The target is a YlxR domain-containing protein, or possibly one domain of it, and the binder is a nanobody.

Target sequence: MIDCNPTIVRFCVACRQLINRCRLLRVTRDYEYGIVIEKGVGRSAYICSHHVCIIEAYHKKRLQRALHCQVADTTYAALEQRLQCNGCRR

Starting nanobody: QVQLQESGGGLVQPGGSLRLSCAASGLTSDDYALGWFRQAPGKEREFVAMILWINGQADYADSVKGRFTISRDNGKNTVYLQMDSLKPEDTAVYYCAAASLDSGDLDLPSEYDSWGQGTQVTVSS

The site spans the target's strand residues Val9, Phe11, Arg16, Gln17, Leu18, Ser44, Ala45 and Tyr46, loop residues Thr7, Val13 and Arg43, and helical residues Arg65 and Ala66, mixing hydrophobic surface with positive charge. Nothing here was measured: structures and binding effects alike are computational predictions.

Numbering is sequential along each chain, with no antibody scheme. Mutations are always in the nanobody, and the partners they contact belong to the target. Each mutant is built on and compared with the parent, the best design so far.

## Mutant 1: positions 52 and 103

With methionine in place of Leu52 in CDR2 and asparagine in place of Ser103 in CDR3, the nanobody is predicted to bind less well than the parent. Leu52 packs against the target's Phe11, Gln17 and Leu18, whereas methionine misses Gln17. Asn103, like the serine, only grazes the target. Either mutation could be responsible.

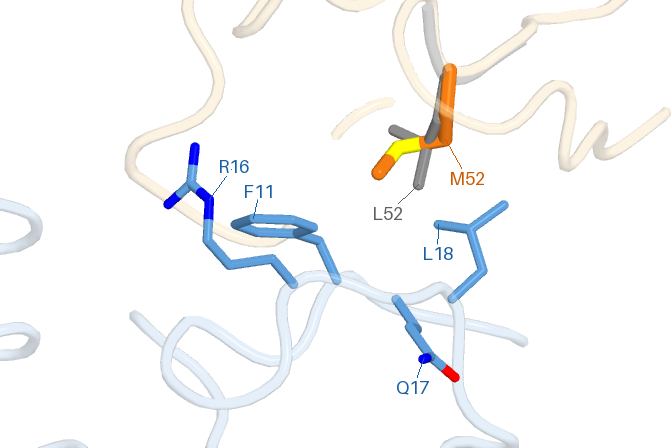
Methionine replacing Leu52 near Phe11, Arg16, Gln17 and Leu18, with the old side chain gray, the new one orange and target residues blue. These views use one predicted model apiece and draw its polar contacts as dashes; the discussion ignores those that don't recur across predictions.

## Mutant 2: position 105

The mutation is glutamate in place of Asp105 in CDR3, and the modelled hold is about the same. The longer acid keeps the hydrogen bond to the target's Tyr46 but loses the salt bridge to Arg10. The nanobody's Asp107 also loses Arg10, while its Asp102 gains Arg65, perhaps in compensation. The parent stays.

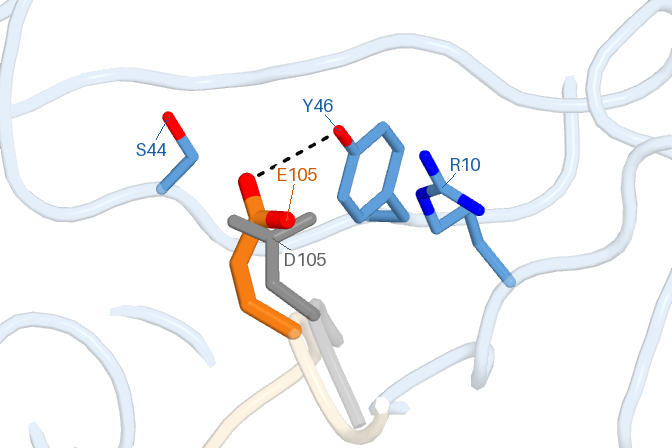
Glutamate replacing Asp105, with the target's Arg10, Ser44 and Tyr46.

## Mutant 3: positions 103 and 105

Alanine in place of Ser103, together with glutamate in place of Asp105, is expected to strengthen binding. Ala103 lightly touches the target's Phe11, Val13 and Ala66, and Glu105 now rests against Ser44 and Tyr46. The salt bridges shift from Arg10 to Arg65 as before. Since glutamate alone was neutral, alanine appears to make the difference, probably because a methyl suits these nonpolar neighbours better than a hydroxyl. This becomes the parent.

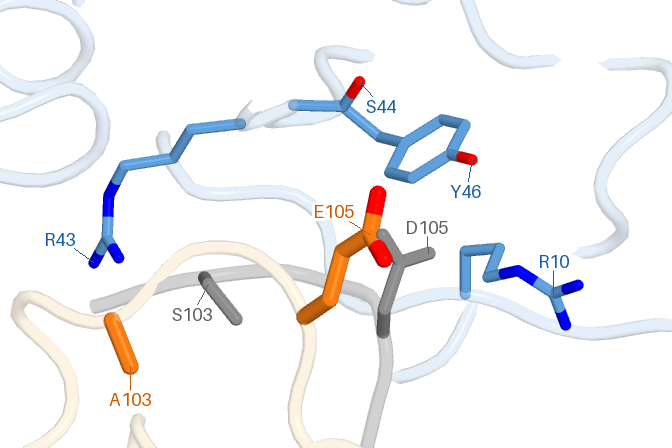
Alanine replacing Ser103 and glutamate replacing Asp105, with the target's Arg10, Arg43, Ser44 and Tyr46.

## Mutant 4: position 101

Should valine go in place of Leu101 in CDR3, the target is predicted to be held more weakly. Leucine packs on the target's Phe11 while its backbone hydrogen-bonds to Arg16. Valine packs against both but loses that bond, so the shorter, β-branched side chain may seat the loop less well.

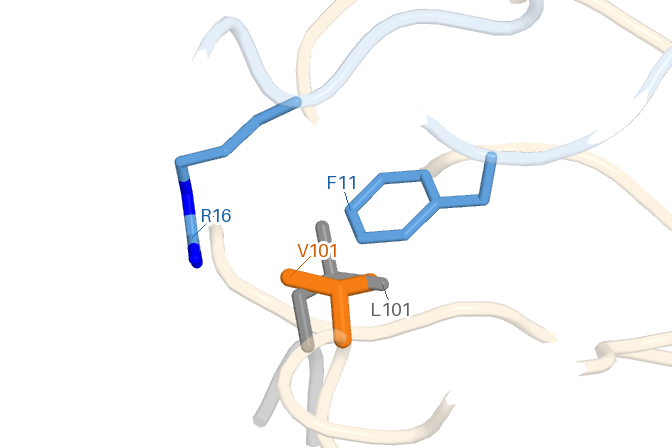
Valine replacing Leu101, beside the target's Phe11 and Arg16.

## Mutant 5: position 58

With leucine in place of Ala58 in CDR2, predicted binding is essentially unchanged. Both residues merely brush the target's Leu18, so the extra hydrophobic bulk seems to find little to bury against. The parent keeps alanine.

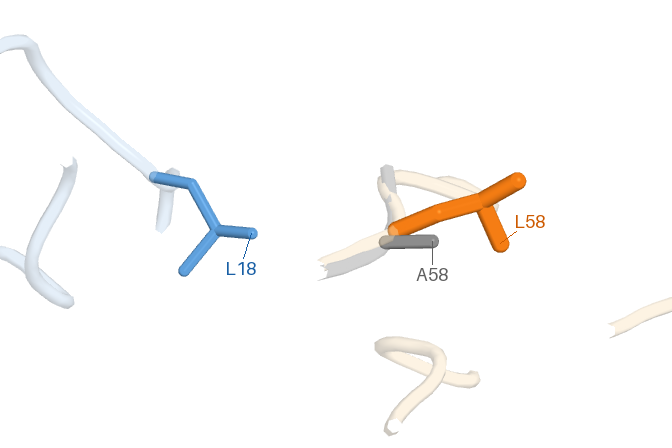
Leucine replacing Ala58, near the target's Leu18.

## Mutant 6: position 103

Computationally, the nanobody with tryptophan in place of Ala103 binds far less well than the parent. The indole packs against the target's Arg43 and Ala66, giving up alanine's light contact with Phe11 and Val13. I infer that it is too large to sit where the methyl does.

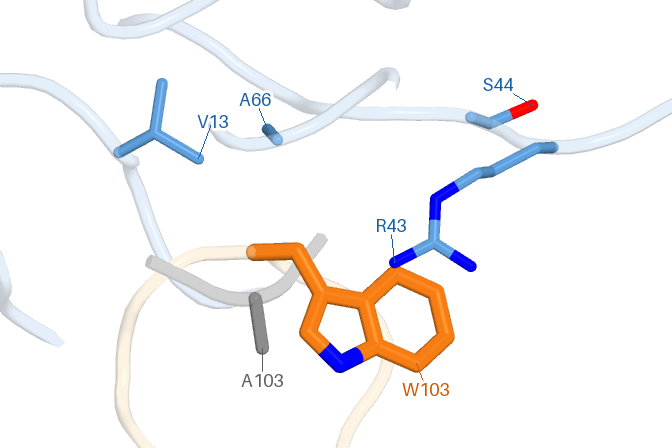
Tryptophan replacing Ala103, with the target's Val13, Arg43, Ser44 and Ala66.

## Mutant 7: positions 58, 102 and 106

Here we have valine in place of Ala58, asparagine in place of Asp102 and threonine in place of Leu106, and the predicted hold is looser. Val58 still only skims the target's Leu18. Neutral Asn102 forfeits the salt bridges to Arg16 and Arg65, and Thr106 hardly reaches Phe11, where leucine packed. The nanobody's Glu105 and Asp107 pick up Arg10, apparently without making up for those losses, whose separate costs are unknown.

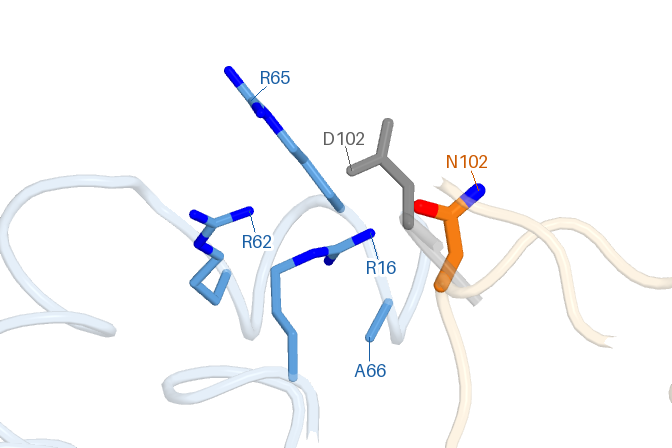
Asparagine replacing Asp102, with the target's Arg16, Arg62, Arg65 and Ala66.

## Mutant 8: positions 102, 104 and 106

Alanine in place of Asp102, aspartate in place of Gly104 and lysine in place of Leu106 are expected to weaken binding greatly. The mutant has no reliable docked position, so we can reason only from the parent. It removes the acid that pairs with the target's Arg16 and Arg65, adds a side chain where glycine lies near Phe11, Ser44 and Ala45, and puts a charge in place of a hydrophobic contact. Any of these could hurt.

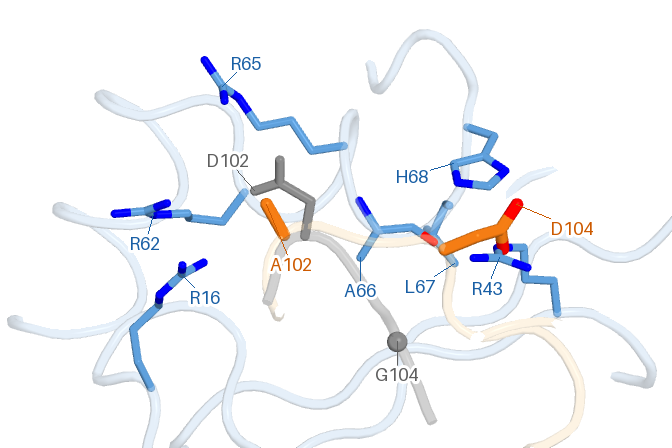
Aspartate replacing Gly104 and alanine replacing Asp102, laid onto the parent's pose near the target's Arg16, Arg43, Arg65 and Ala66.

## Mutant 9: positions 31 and 52

Put glutamine in place of Asp31 in CDR1 and lysine in place of Leu52, and the predicted hold is much weaker. Again the placement is too uncertain to read contacts. Glutamine cannot reproduce the salt bridge to the target's Arg16, and lysine would bring a charge against Phe11 and Leu18. Both are plausible causes.

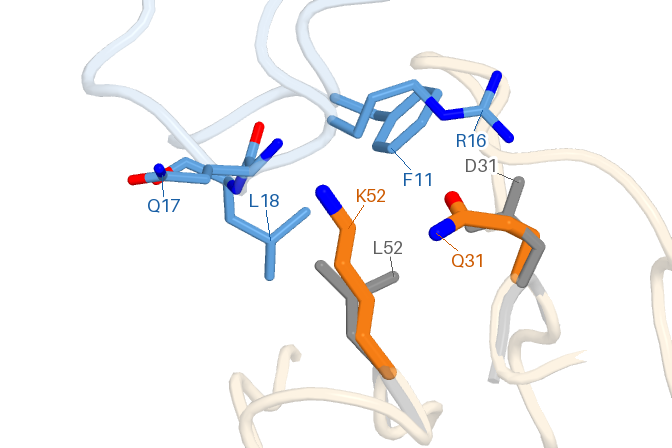
Lysine replacing Leu52 and glutamine replacing Asp31, laid onto the parent's pose with the target's Phe11, Arg16, Gln17 and Leu18.

## Mutant 10: positions 55 and 101

With leucine in place of Asn55 in CDR2 and valine in place of Leu101, modelled binding weakens. Leu55 packs on the target's Gln17, which asparagine only grazed. This time Val101 keeps the backbone hydrogen bond to Arg16 but loses Phe11. Across its two appearances, valine seems unable to maintain both as leucine does, though Leu55 may also contribute here.

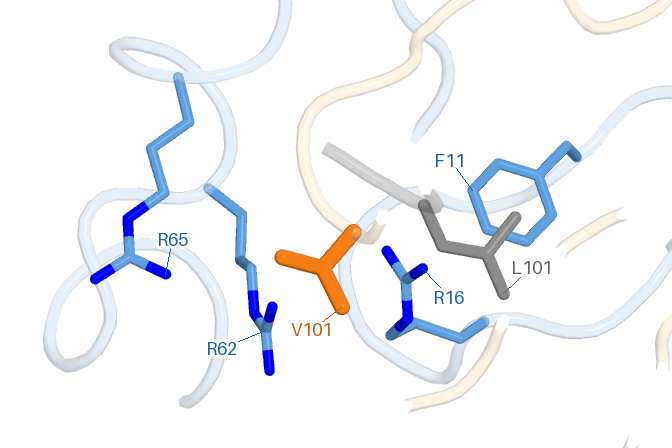
Valine replacing Leu101, with the target's Phe11, Arg16, Arg62 and Arg65.

## Mutant 11: position 106

Computationally, tyrosine in place of Leu106 compares unfavorably with the parent. The ring leaves the target's Phe11 for Val9, Arg10 and Leu18, and hydrogen-bonds to the Val9 backbone. The nanobody's Glu105 gains a hydrogen bond to Tyr46, but its Asp102 loses the Arg65 salt bridge. The new contacts are apparently worth less than those they displace.

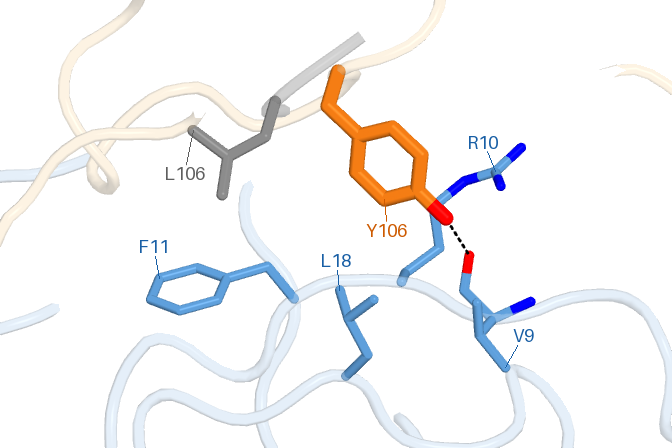
Tyrosine replacing Leu106, with the target's Val9, Arg10, Phe11 and Leu18.

## Mutant 12: position 110

The mutation is glutamate in place of Ser110 in CDR3, and the predicted hold is tighter. Neither residue makes a lasting contact with the target, though the nanobody's Asp102 gains a backbone-to-backbone hydrogen bond with Ala66. The effect may be indirect, through loop shape or attraction to the arginine-rich site. This becomes the parent.

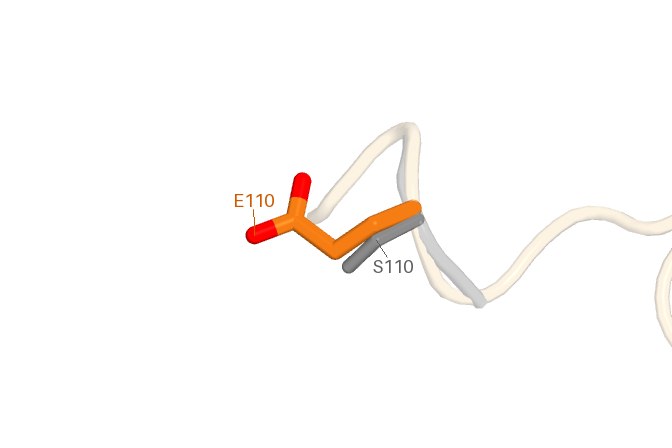
Glutamate replacing Ser110, with no target residue close enough to draw.

## Mutant 13: position 102

I expect from the modelling that valine in place of Asp102 weakens binding severely. The salt bridges to the target's Arg16 and Arg65 go, along with the Arg65 packing and the Ala66 hydrogen bond, and valine lies against Phe11 instead. As a single mutation, this is the clearest sign that the position needs its acid.

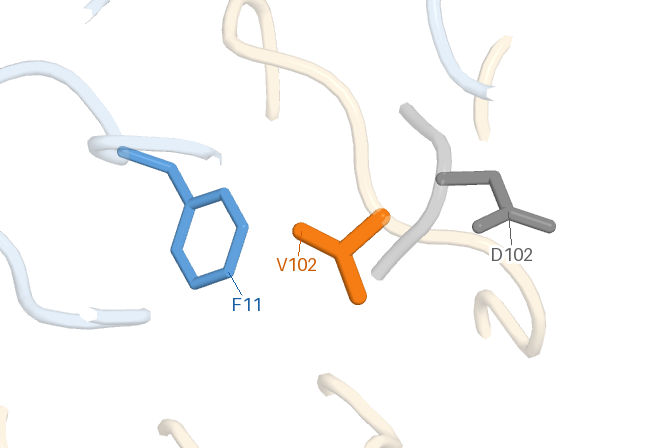
Valine replacing Asp102 near the target's Phe11, with the parent laid onto the mutant's pose.

## Mutant 14: positions 59, 104 and 105

With phenylalanine in place of Asp59 in CDR2, arginine in place of Gly104 and aspartate in place of Glu105, the target is predicted to be held far more weakly. No dependable pose emerges. In the parent, Asp59 packs on the target's Val9 and Glu105 on Ser44 and Tyr46. I suspect arginine crowds the space around Gly104, as aspartate may have, but neither was tested alone.

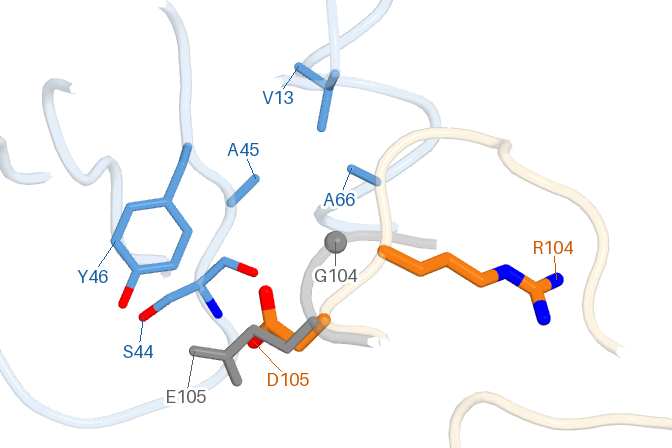
Arginine replacing Gly104 and aspartate replacing Glu105, laid onto the parent's pose with the target's Val13, Ser44, Ala45, Tyr46 and Ala66.

## Mutant 15: position 103

When glycine goes in place of Ala103, the predicted grip slackens. The light contact with the target's Val13 disappears, and the neighbouring Asp102 loses its Arg65 packing and Ala66 hydrogen bond, although Glu105 gains a hydrogen bond to Tyr46. The methyl probably both fills a small space and steadies the loop.

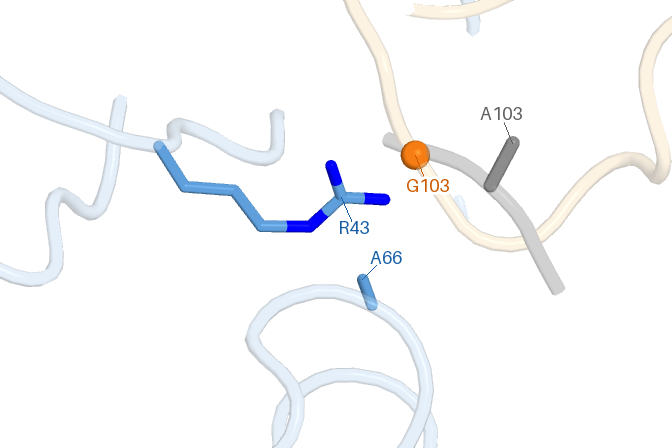
Glycine replacing Ala103, with the target's Arg43 and Ala66.

## Mutant 16: positions 34, 53 and 100

Computationally, the nanobody with isoleucine in place of Leu34 in CDR1, leucine in place of Trp53 in CDR2 and threonine in place of Ser100 in CDR3 binds better than the parent. None of these positions touches the target consistently, before or after. The nanobody's Glu105 gains a hydrogen bond to the Ser44 backbone, suggesting the loops settle differently, but the contacts cannot say which mutation matters. All three are kept.

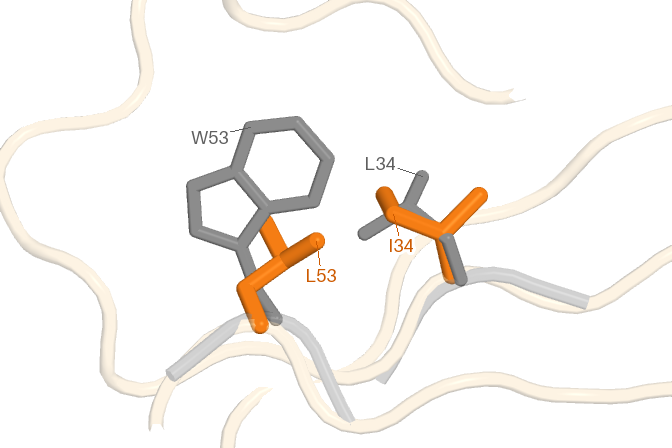
Isoleucine replacing Leu34 and leucine replacing Trp53, with no target residue close enough to draw.

## What the target wants

That last mutant is the best overall, carrying Ile34, Leu53, Thr100, Ala103, Glu105 and Glu110. It is predicted to bind far better than the start, with a confidently modelled interface.

Final nanobody: QVQLQESGGGLVQPGGSLRLSCAASGLTSDDYAIGWFRQAPGKEREFVAMILLINGQADYADSVKGRFTISRDNGKNTVYLQMDSLKPEDTAVYYCAAATLDAGELDLPEEYDSWGQGTQVTVSS

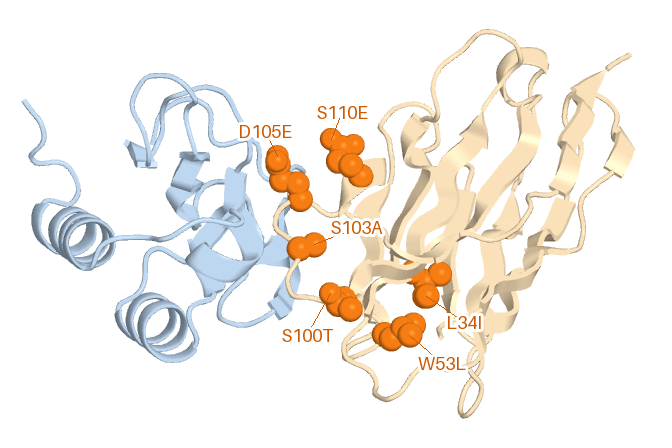
The final complex, with the target pale blue, the nanobody pale orange and side chains that differ from the start as orange spheres.

The predictions favor hydrophobic packing around the target's Phe11, flanked by acids that meet its arginines. Leucines at nanobody positions 52, 101 and 106 cover Phe11, while Gln57 hydrogen-bonds to the Leu18 backbone and Asp59 rests on Val9. Asp102 pairs with Arg16 and Arg65 and is the best-supported charge; Asp31 also meets Arg16, and Glu111 meets Arg43. Alanine suits position 103, alongside Glu105 against Ser44. Outside direct contact, the models favor Glu110 and, as a group, Ile34, Leu53 and Thr100.

They argue against removing the charge at 102, tryptophan or glycine at 103, valine at 101 and tyrosine at 106. Charged side chains at 52, 104 and 106 also look risky, though these appear only in combination with other mutations.